# Designing a nanobody against NADPH-dependent 7-cyano-7-deazaguanine reductase

The target was NADPH-dependent 7-cyano-7-deazaguanine reductase from Actinomycetes.

Target sequence: MDAGGLETFPAPAGIGVVRFRTAELTAFCPVTAQPDLYAMDFGYLPDDRCLESKSFKLYLHSFRDRGIFCETLAVTLLQDLVAVLRPRAATVRLEQQVRGGLVLHAQADHEGGVR

Starting nanobody, numbered sequentially along the chain: QVQLQESGGGLVAAGGSLRLSCAASGNTYGIQIMGWYRQAPGKERELVASITSGGGTNYADSVKGRFTISRDNAKNTVYLAMASLKPEDTAVYYCAASNLFFPALGKLPEGIVDYWGQGTQVTVSS

Backbone model:
Amino acid sequence: MDAGGLETFPAPAGIGVVRFRTAELTAFCPVTAQPDLYAMDFGYLPDDRCLESKSFKLYLHSFRDRGIFCETLAVTLLQDLVAVLRPRAATVRLEQQVRGGLVLHAQADHEGGVR
Amino acid sequence: QVQLQESGGGLVAAGGSLRLSCAASGNTYGIQIMGWYRQAPGKERELVASITSGGGTNYADSVKGRFTISRDNAKNTVYLAMASLKPEDTAVYYCAASNLFFPALGKLPEGIVDYWGQGTQVTVSS
Repeated sequence: MDAGGLETFPAPAGIGVVRFRTAELTAFCPVTAQPDLYAMDFGYLPDDRCLESKSFKLYLHSFRDRGIFCETLAVTLLQDLVAVLRPRAATVRLEQQVRGGLVLHAQADHEGGVR
Repeated sequence: QVQLQESGGGLVAAGGSLRLSCAASGNTYGIQIMGWYRQAPGKERELVASITSGGGTNYADSVKGRFTISRDNAKNTVYLAMASLKPEDTAVYYCAASNLFFPALGKLPEGIVDYWGQGTQVTVSS
């Protein structure tokens, strides 16, 4: 359920940007304990590893039982993915489903080799 | 949905200038980066220039100093001012946009393009 379950495989020669999108990422609001639904858009530029998709689906599913703010979720996803992928660049963008007329977007970004 | 509409292509003599426009319509709020690709006959499509919603620009080496990309956020329109045109610039020019932007790259890779225009022909005669 944590980043330890994420699996990777060698990046094929010639691969460019790799992108995962889902409209079905779910967690709980930490304040109301109601479900929060997210659209997620994750892109990365591989160094030597690519993300295995089945382990990623299970990892994303694990957030269903977690109370977390949108902004924290974006950072958590990025940090976990960067730790296993060590990509040249990566970005996670979340859109939280609207409640009360607000649309919330949060984006976390990583540049490899720079801290 | 987002629709991209190019205009401003045409025939021009070498050394001349053209200005391409790309108007975005529809649900444009999410667009993070727009740019121009071109495809010459028998060649692969290549990125010419890109501009972020915040105004950051990137240019292919072959057009640096000759082409300028700019953006009018109020009109959701991106422009490509092309000067000192060469026969090698002859191509179909495509407007492109994405809802995803990589700050570390500073440009619009083809693999993340969400929306394409229909293309506009630019022909530079010698």

All structures and binding changes described here were computed, not measured.

## Tyr29 to Ile, Leu100 to Ile, Leu105 to Ile and Ile112 to Tyr

In the binder's CDR3, Leu100 lay against target Arg19, Asp41 and Thr91, while Ile112 touched Val17 and Arg19, forming a backbone hydrogen bond with the latter. Binder Tyr29 (CDR1) and Leu105 (CDR3) only grazed target His105 and Leu45, respectively.

Predicted binding was greatly reduced, and the starting design remained the current lead. The variant could not be placed reliably on the target, and no single replacement could be blamed.

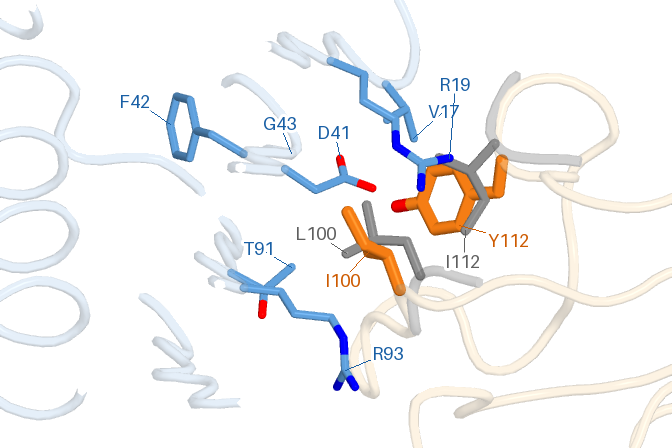
Leu100 to Ile and Ile112 to Tyr near target Val17, Arg19 and Asp41, with old side chains gray, new ones orange and target residues blue. Here and below, any dashes link polar atoms that lie close in one sampled model; the text goes by what most predictions agree on, which may be fewer bonds.

## Ser98 to Phe and Pro103 to Tyr

Both binder positions were in CDR3, where Ser98 brushed target Arg19 and Pro103 rested on target Asp109.

The predicted effect was strongly negative, with no dependable bound structure. Two large rings may have crowded the loop, or it may have needed proline's rigidity.

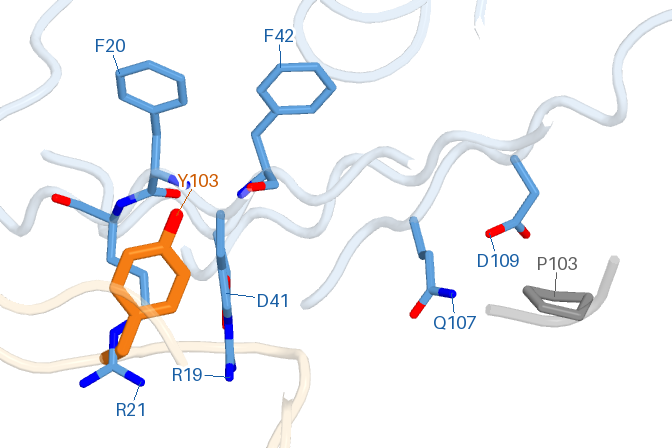
Pro103 to Tyr, with target Gln107 and Asp109.

## Ser98 to Gly, Leu100 to Ile, Phe102 to Ile and Asp114 to Gln

Alongside Ser98 and Leu100, this variant altered two more CDR3 residues. Phe102 covered target Val17, Gly43, Tyr44 and Thr91, and Asp114 formed salt bridges with target Arg19 and Arg21.

It was far inferior by the score, and its placement was uncertain. Neutral glutamine cannot form salt bridges, which offered one possible explanation among several.

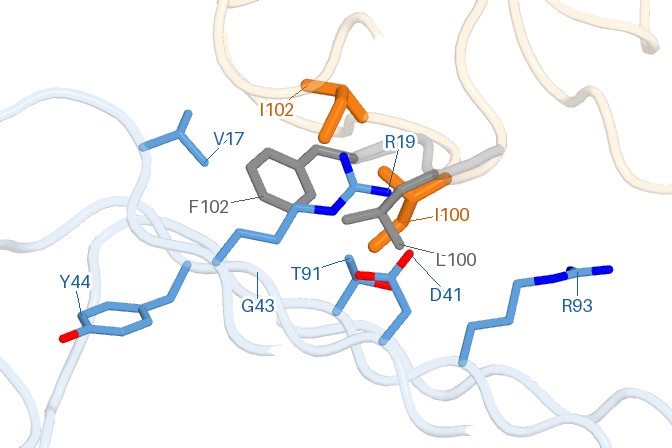
Leu100 to Ile and Phe102 to Ile, with target Arg19, Tyr44 and Thr91.

## Gln32 to Arg, Phe102 to Ile, Ala104 to Gly and Asp114 to Gly

Binder Gln32, in CDR1, leaned on target Arg93, and Ala104, in CDR3, on target Glu111. Phe102 and Asp114 still held their original contacts.

Predicted binding was sharply reduced, and no trustworthy complex emerged. Arginine may have been repelled by target Arg93, while the glycines removed an acid and could have loosened CDR3.

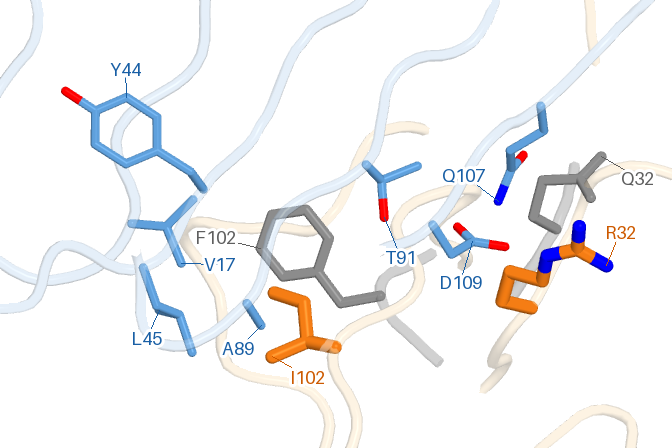
Phe102 to Ile and Gln32 to Arg, with target Val17, Tyr44 and Thr91.

## Phe102 to Trp and Pro109 to Asp

Binder Phe102 occupied the patch around target Gly43 and Tyr44. Further along CDR3, Pro109 hardly reached target Val17.

The predicted effect was positive, and this variant became the current lead. Trp102 extended to target Leu45, Ala89 and Ala90 and hydrogen-bonded to Thr91. As the binder shifted, its Asp109 and Leu105 settled against target Val17, while its Leu100 left target Arg19 and Asp41, and its Pro103 left target Asp109. Broader coverage may have outweighed those losses, although neither replacement was tested alone.

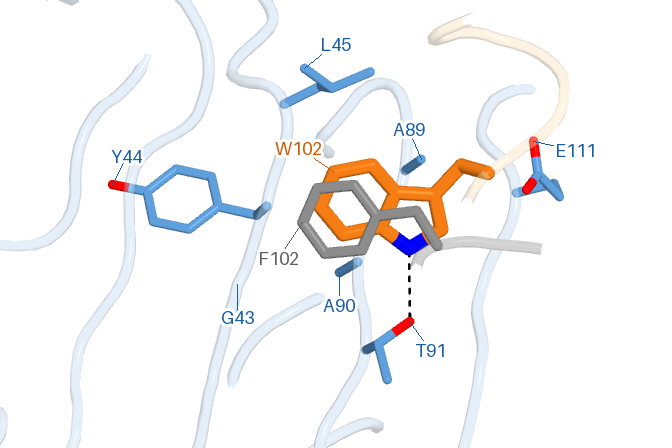
Phe102 to Trp, with target Tyr44, Leu45, Ala89 and Thr91.

## Asn99 to Leu and Trp102 to Phe

Binder Asn99, in CDR3, skimmed target Arg93, while Trp102 held the widened patch and its hydrogen bond to target Thr91.

Predicted binding was reduced, so the current lead kept both residues. Leu99 pressed against target Arg93, and Leu100 regained Arg19. Phe102 touched the same residues as tryptophan but lacked the hydrogen bond. That loss, or placing a greasy leucine beside a charged residue, may have mattered here.

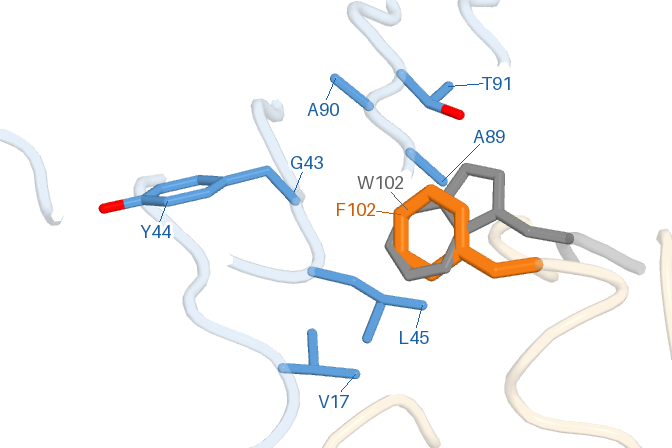
Trp102 to Phe, with target Tyr44, Ala89 and Thr91.

## Leu100 to Gln, Trp102 to Glu, Pro103 to His and Asp114 to Tyr

Binder Leu100 now touched target Thr91, next to Trp102's patch, and Pro103 grazed target Glu111. Binder Asp114 paired with target Arg19 but also lay near the like-charged Asp41.

This variant was much inferior by the score and lacked a credible binding position. Burying glutamate on a largely nonpolar patch would probably be costly, as might the lost salt bridge.

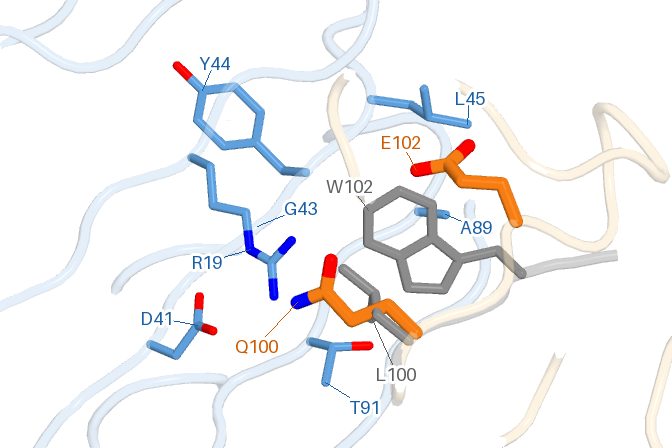
Trp102 to Glu and Leu100 to Gln, with target Tyr44, Leu45 and Thr91.

## Asn99 to Arg and Trp102 to Met

Binder Asn99 still made only glancing contact with target Arg93, and Trp102 stretched from target Val17 to Thr91.

Predicted binding was greatly improved, making this the current lead. The binder shifted, and Met102 lay on target Gly43, Tyr44, Ala89, Ala90 and Thr91 without tryptophan's hydrogen bond. Binder Leu100 traded target Thr91 for Arg19 and Asp41, and Phe101 formed a backbone hydrogen bond to target Gln107.

Flexible methionine may have let the neighboring residues seat better. Arg99's contacts did not explain the gain, since it sat near the like-charged target Arg21.

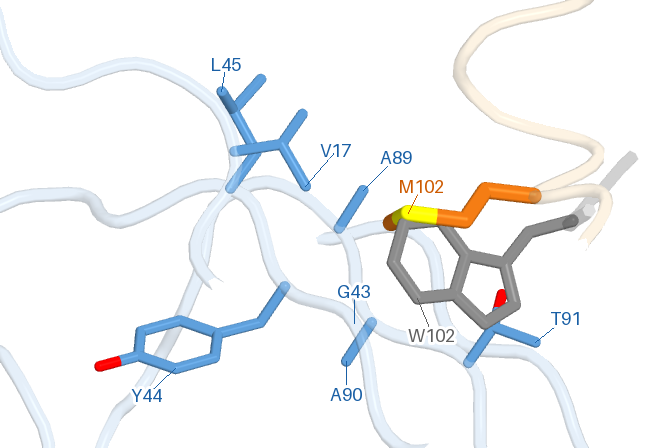
Trp102 to Met, with target Gly43, Tyr44, Ala89 and Thr91.

## Leu100 to Arg and Gly111 to Ile

Binder Leu100 lay across target Arg19 and Asp41, while Gly111, in CDR3, scarcely met target Val17.

The predicted effect was heavily negative, leaving no reliable structure. Although arginine could in principle pair with target Asp41, nearby Arg19 may have repelled it. Isoleucine may also have constrained the backbone.

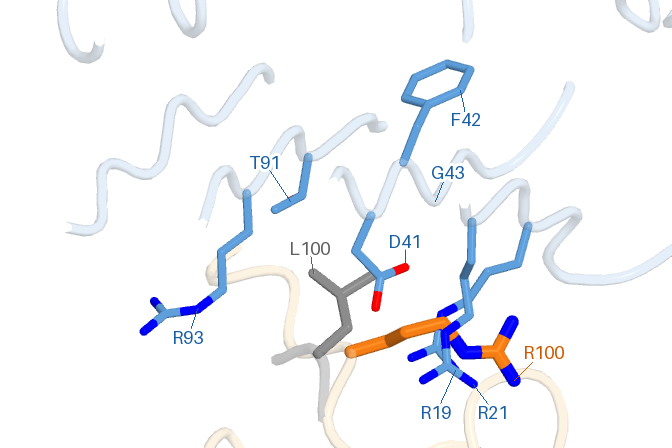
Leu100 to Arg, with target Arg19, Asp41 and Arg93.

## Arg99 to Asp and Met102 to Phe

Binder Arg99 was close to target Arg21, and Met102 filled the patch around target Tyr44.

By the score, the variant was far inferior. Asp99 only brushed target Arg93, while Phe102 gained Val17 and Leu45 but left Thr91. Binder Leu100 moved from target Asp41 to Thr91, Phe101 lost its hydrogen bond to target Gln107, and Pro103 left target Asp109. Any benefit from removing the like charge was apparently outweighed by the disturbed loop.

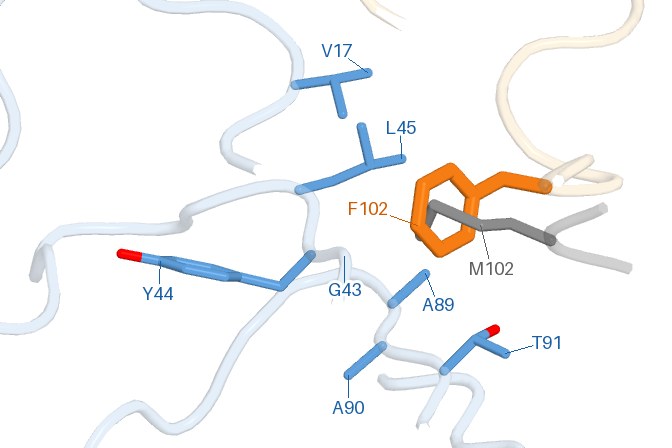
Met102 to Phe, with target Val17, Tyr44 and Leu45.

## Met102 to Phe and Pro103 to Tyr

Binder Met102 contacted target Thr91 and its neighbors, and Pro103 rested on target Asp109.

Predicted binding was reduced by a wide margin. Tyr103 merely grazed target Glu111, Arg99 moved near target Arg93, and Phe102 sat as in the preceding variant. Again, the contact with target Asp41 and the hydrogen bond to Gln107 disappeared. This repetition suggested that a rigid ring at 102 displaced its neighbors, though both variants carried a second replacement.

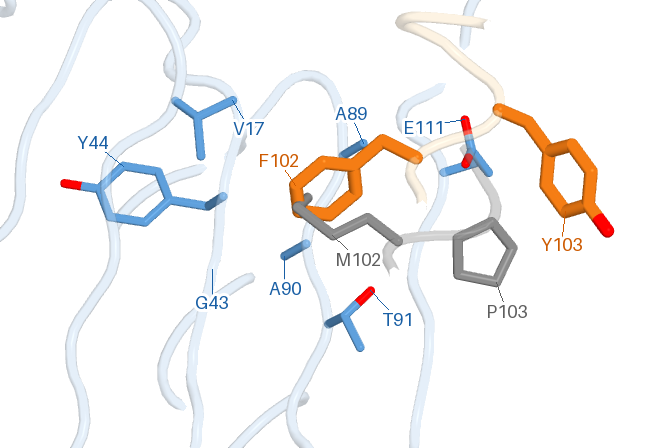
Met102 to Phe and Pro103 to Tyr, with target Tyr44, Thr91 and Glu111.

## Tyr29 to Phe, Leu100 to Phe, Gly111 to Leu and Ile112 to Leu

Binder Tyr29 touched target Val103, and Leu100 touched target Arg19 and Asp41. Binder Gly111 grazed target Val17, while Ile112 rested on it and kept its backbone hydrogen bond to Arg19.

The variant was superior by the score and became the current lead. Phe100 spread across target Arg19, Asp41, Phe42, Gly43, Thr91 and Arg93, and Phe29 added target His105. Leu111 covered target Val17, while Leu112 lay along Arg19 with the hydrogen bond intact. Binder Met102 and Leu105 gained target Val17 and Leu45, respectively, and Arg99 left target Arg21.

A flat ring plausibly suited the strand surface, where Gly43 leaves room, but the credit belonged to the replacements as a group.

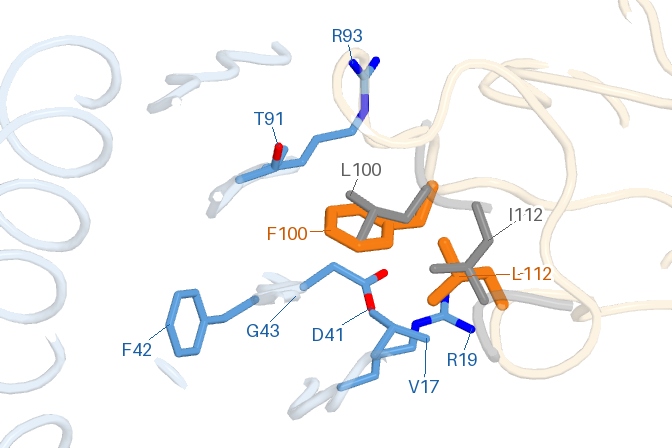
Leu100 to Phe and Ile112 to Leu, with target Arg19, Asp41, Gly43 and Arg93.

## Gln32 to Tyr and Phe100 to Asp

Binder Gln32 now hydrogen-bonded to target Arg93, which also bordered Phe100's broad footprint.

The predicted effect was strongly negative, and the binder's position became uncertain. Aspartate probably covered too little surface and brought negative charge beside target Asp41, while tyrosine may have disrupted the bond to Arg93.

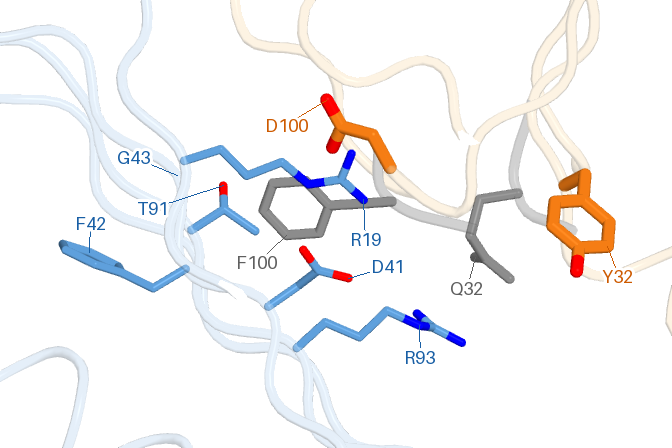
Phe100 to Asp and Gln32 to Tyr, with target Arg19, Asp41 and Arg93.

## Ser98 to Trp and Met102 to Val

Binder Ser98 lay at the fringe of target Arg19, and Met102 reached target Val17, Gly43, Tyr44 and Thr91.

Predicted binding was much reduced, with no convincing complex. Short, branched valine may have lacked methionine's reach, and tryptophan may have been too bulky for serine's place.

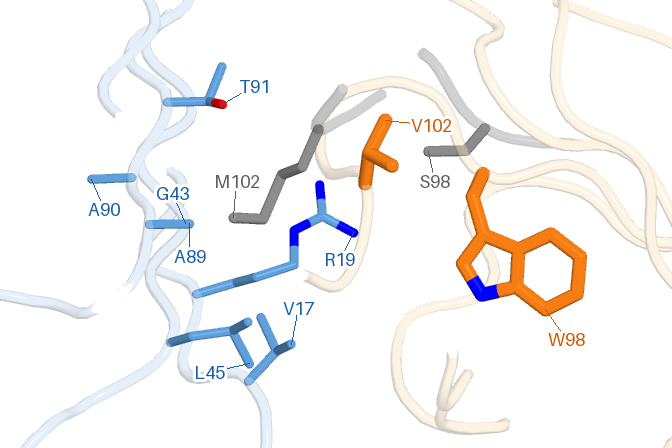
Met102 to Val and Ser98 to Trp, with target Val17, Arg19 and Thr91.

## Leu105 to Phe and Leu112 to Ala

Binder Leu105 touched target Leu45, while Leu112 lay along target Arg19 and bonded to it through the backbone.

The result was far inferior by the score. Phe105 turned to target Val17, which Leu111 no longer touched, and Ala112 retained both interactions with Arg19. Binder Phe100 lost target Phe42, and Gln32 lost its hydrogen bond to target Arg93, although Arg99's backbone gained one. The cost may have come from this wider rearrangement.

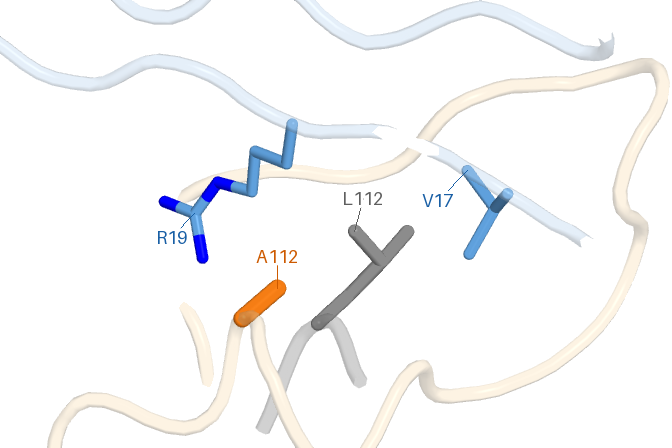
Leu112 to Ala, with target Val17 and Arg19.

## Ala104 to Asn and Leu112 to Tyr

Binder Ala104 sat against target Glu111, and Leu112 against target Arg19.

The predicted effect was markedly negative. Both new residues kept those contacts and added hydrogen bonds to the target backbone, Asn104 at His110 and Tyr112 at Val18. However, binder Arg99 lost the salt bridge it made with target Glu95 in the current lead, and Leu105 left target Leu45. The added bonds apparently did not compensate.

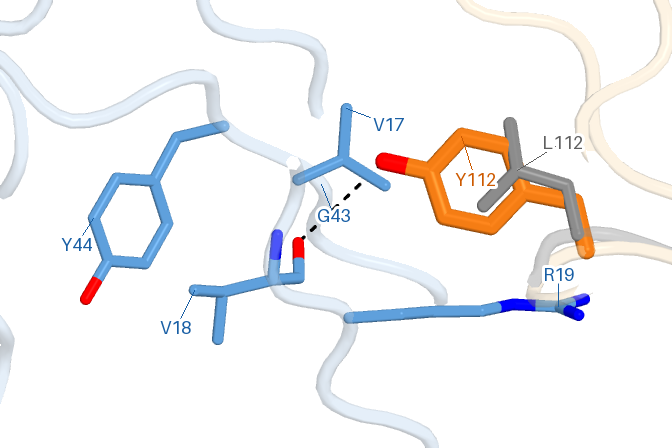
Leu112 to Tyr, with target Val17, Val18 and Arg19.

## Gly30 to Ser and Leu105 to Asp

Binder Gly30, in CDR1, brushed target His105, and Leu105 made a nonpolar contact with target Leu45.

Predicted binding was severely reduced. The binder shifted, leaving Ser30 and Asp105 only grazing target Arg93 and Arg88, respectively. Binder Phe29 lost target Val103 and His105, Gln32 lost its hydrogen bond, and Arg99 approached the like-charged target Arg19 and Arg93. Aspartate probably suited Leu45 poorly, and serine may have unsettled CDR1.

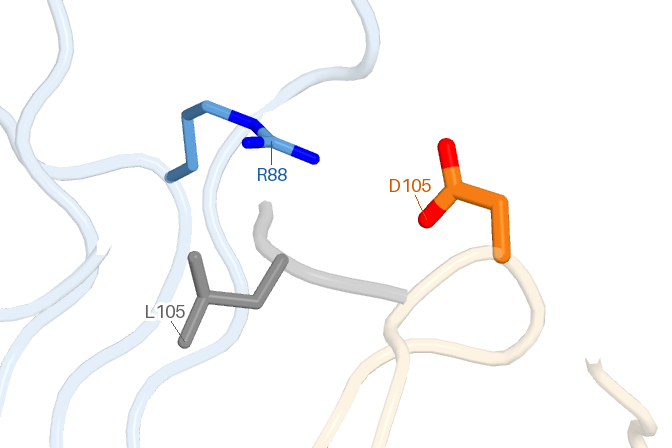
Leu105 to Asp, with target Arg88.

## The final design and what this target wants

The best design carried Tyr29 to Phe, Asn99 to Arg, Leu100 to Phe, Phe102 to Met, Pro109 to Asp, Gly111 to Leu and Ile112 to Leu. It was far superior to the start by the score, and its interface was predicted with confidence.

Final nanobody: QVQLQESGGGLVAAGGSLRLSCAASGNTFGIQIMGWYRQAPGKERELVASITSGGGTNYADSVKGRFTISRDNAKNTVYLAMASLKPEDTAVYYCAASRFFMPALGKLDELLVDYWGQGTQVTVSS

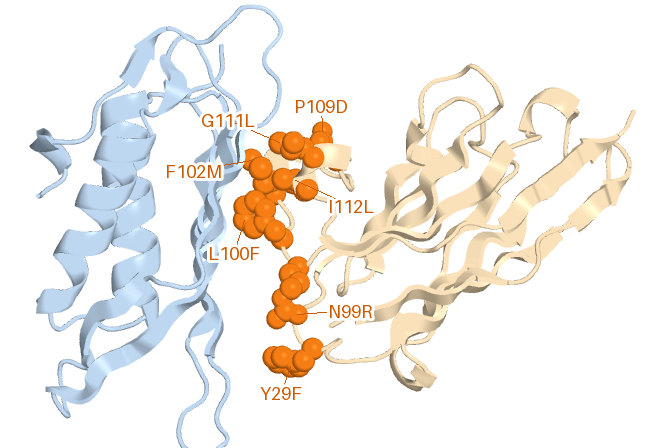
The whole final complex, with the target pale blue, the binder pale orange and side chains that differ from the start as orange spheres.

The predictions favored a CDR3 laid across the target's strands, with an aromatic ring at binder position 100 between target Arg19 and Arg93, and a long, flexible, nonpolar side chain at 102 over Gly43, Tyr44 and Thr91. Binder leucines at 105, 111 and 112 covered target Leu45, Val17 and Arg19, while Phe29 covered target Val103 and His105.

The favored polar anchors were binder Asp114 with target Arg19 and Arg21, Arg99 with target Glu95, and Gln32 with target Arg93. Backbone hydrogen bonds joined binder Phe101 to target Gln107 and Leu112 to target Arg19.

The predictions disfavored variants with charge at binder positions 100, 102 or 105, short branched residues at 102, bulky rings at 98 or 112, or replacement of Pro103 or Asp114. Because every variant combined replacements, these preferences remain inferences. Overall, the predictions favored wider nonpolar coverage that left the surrounding polar anchors in place.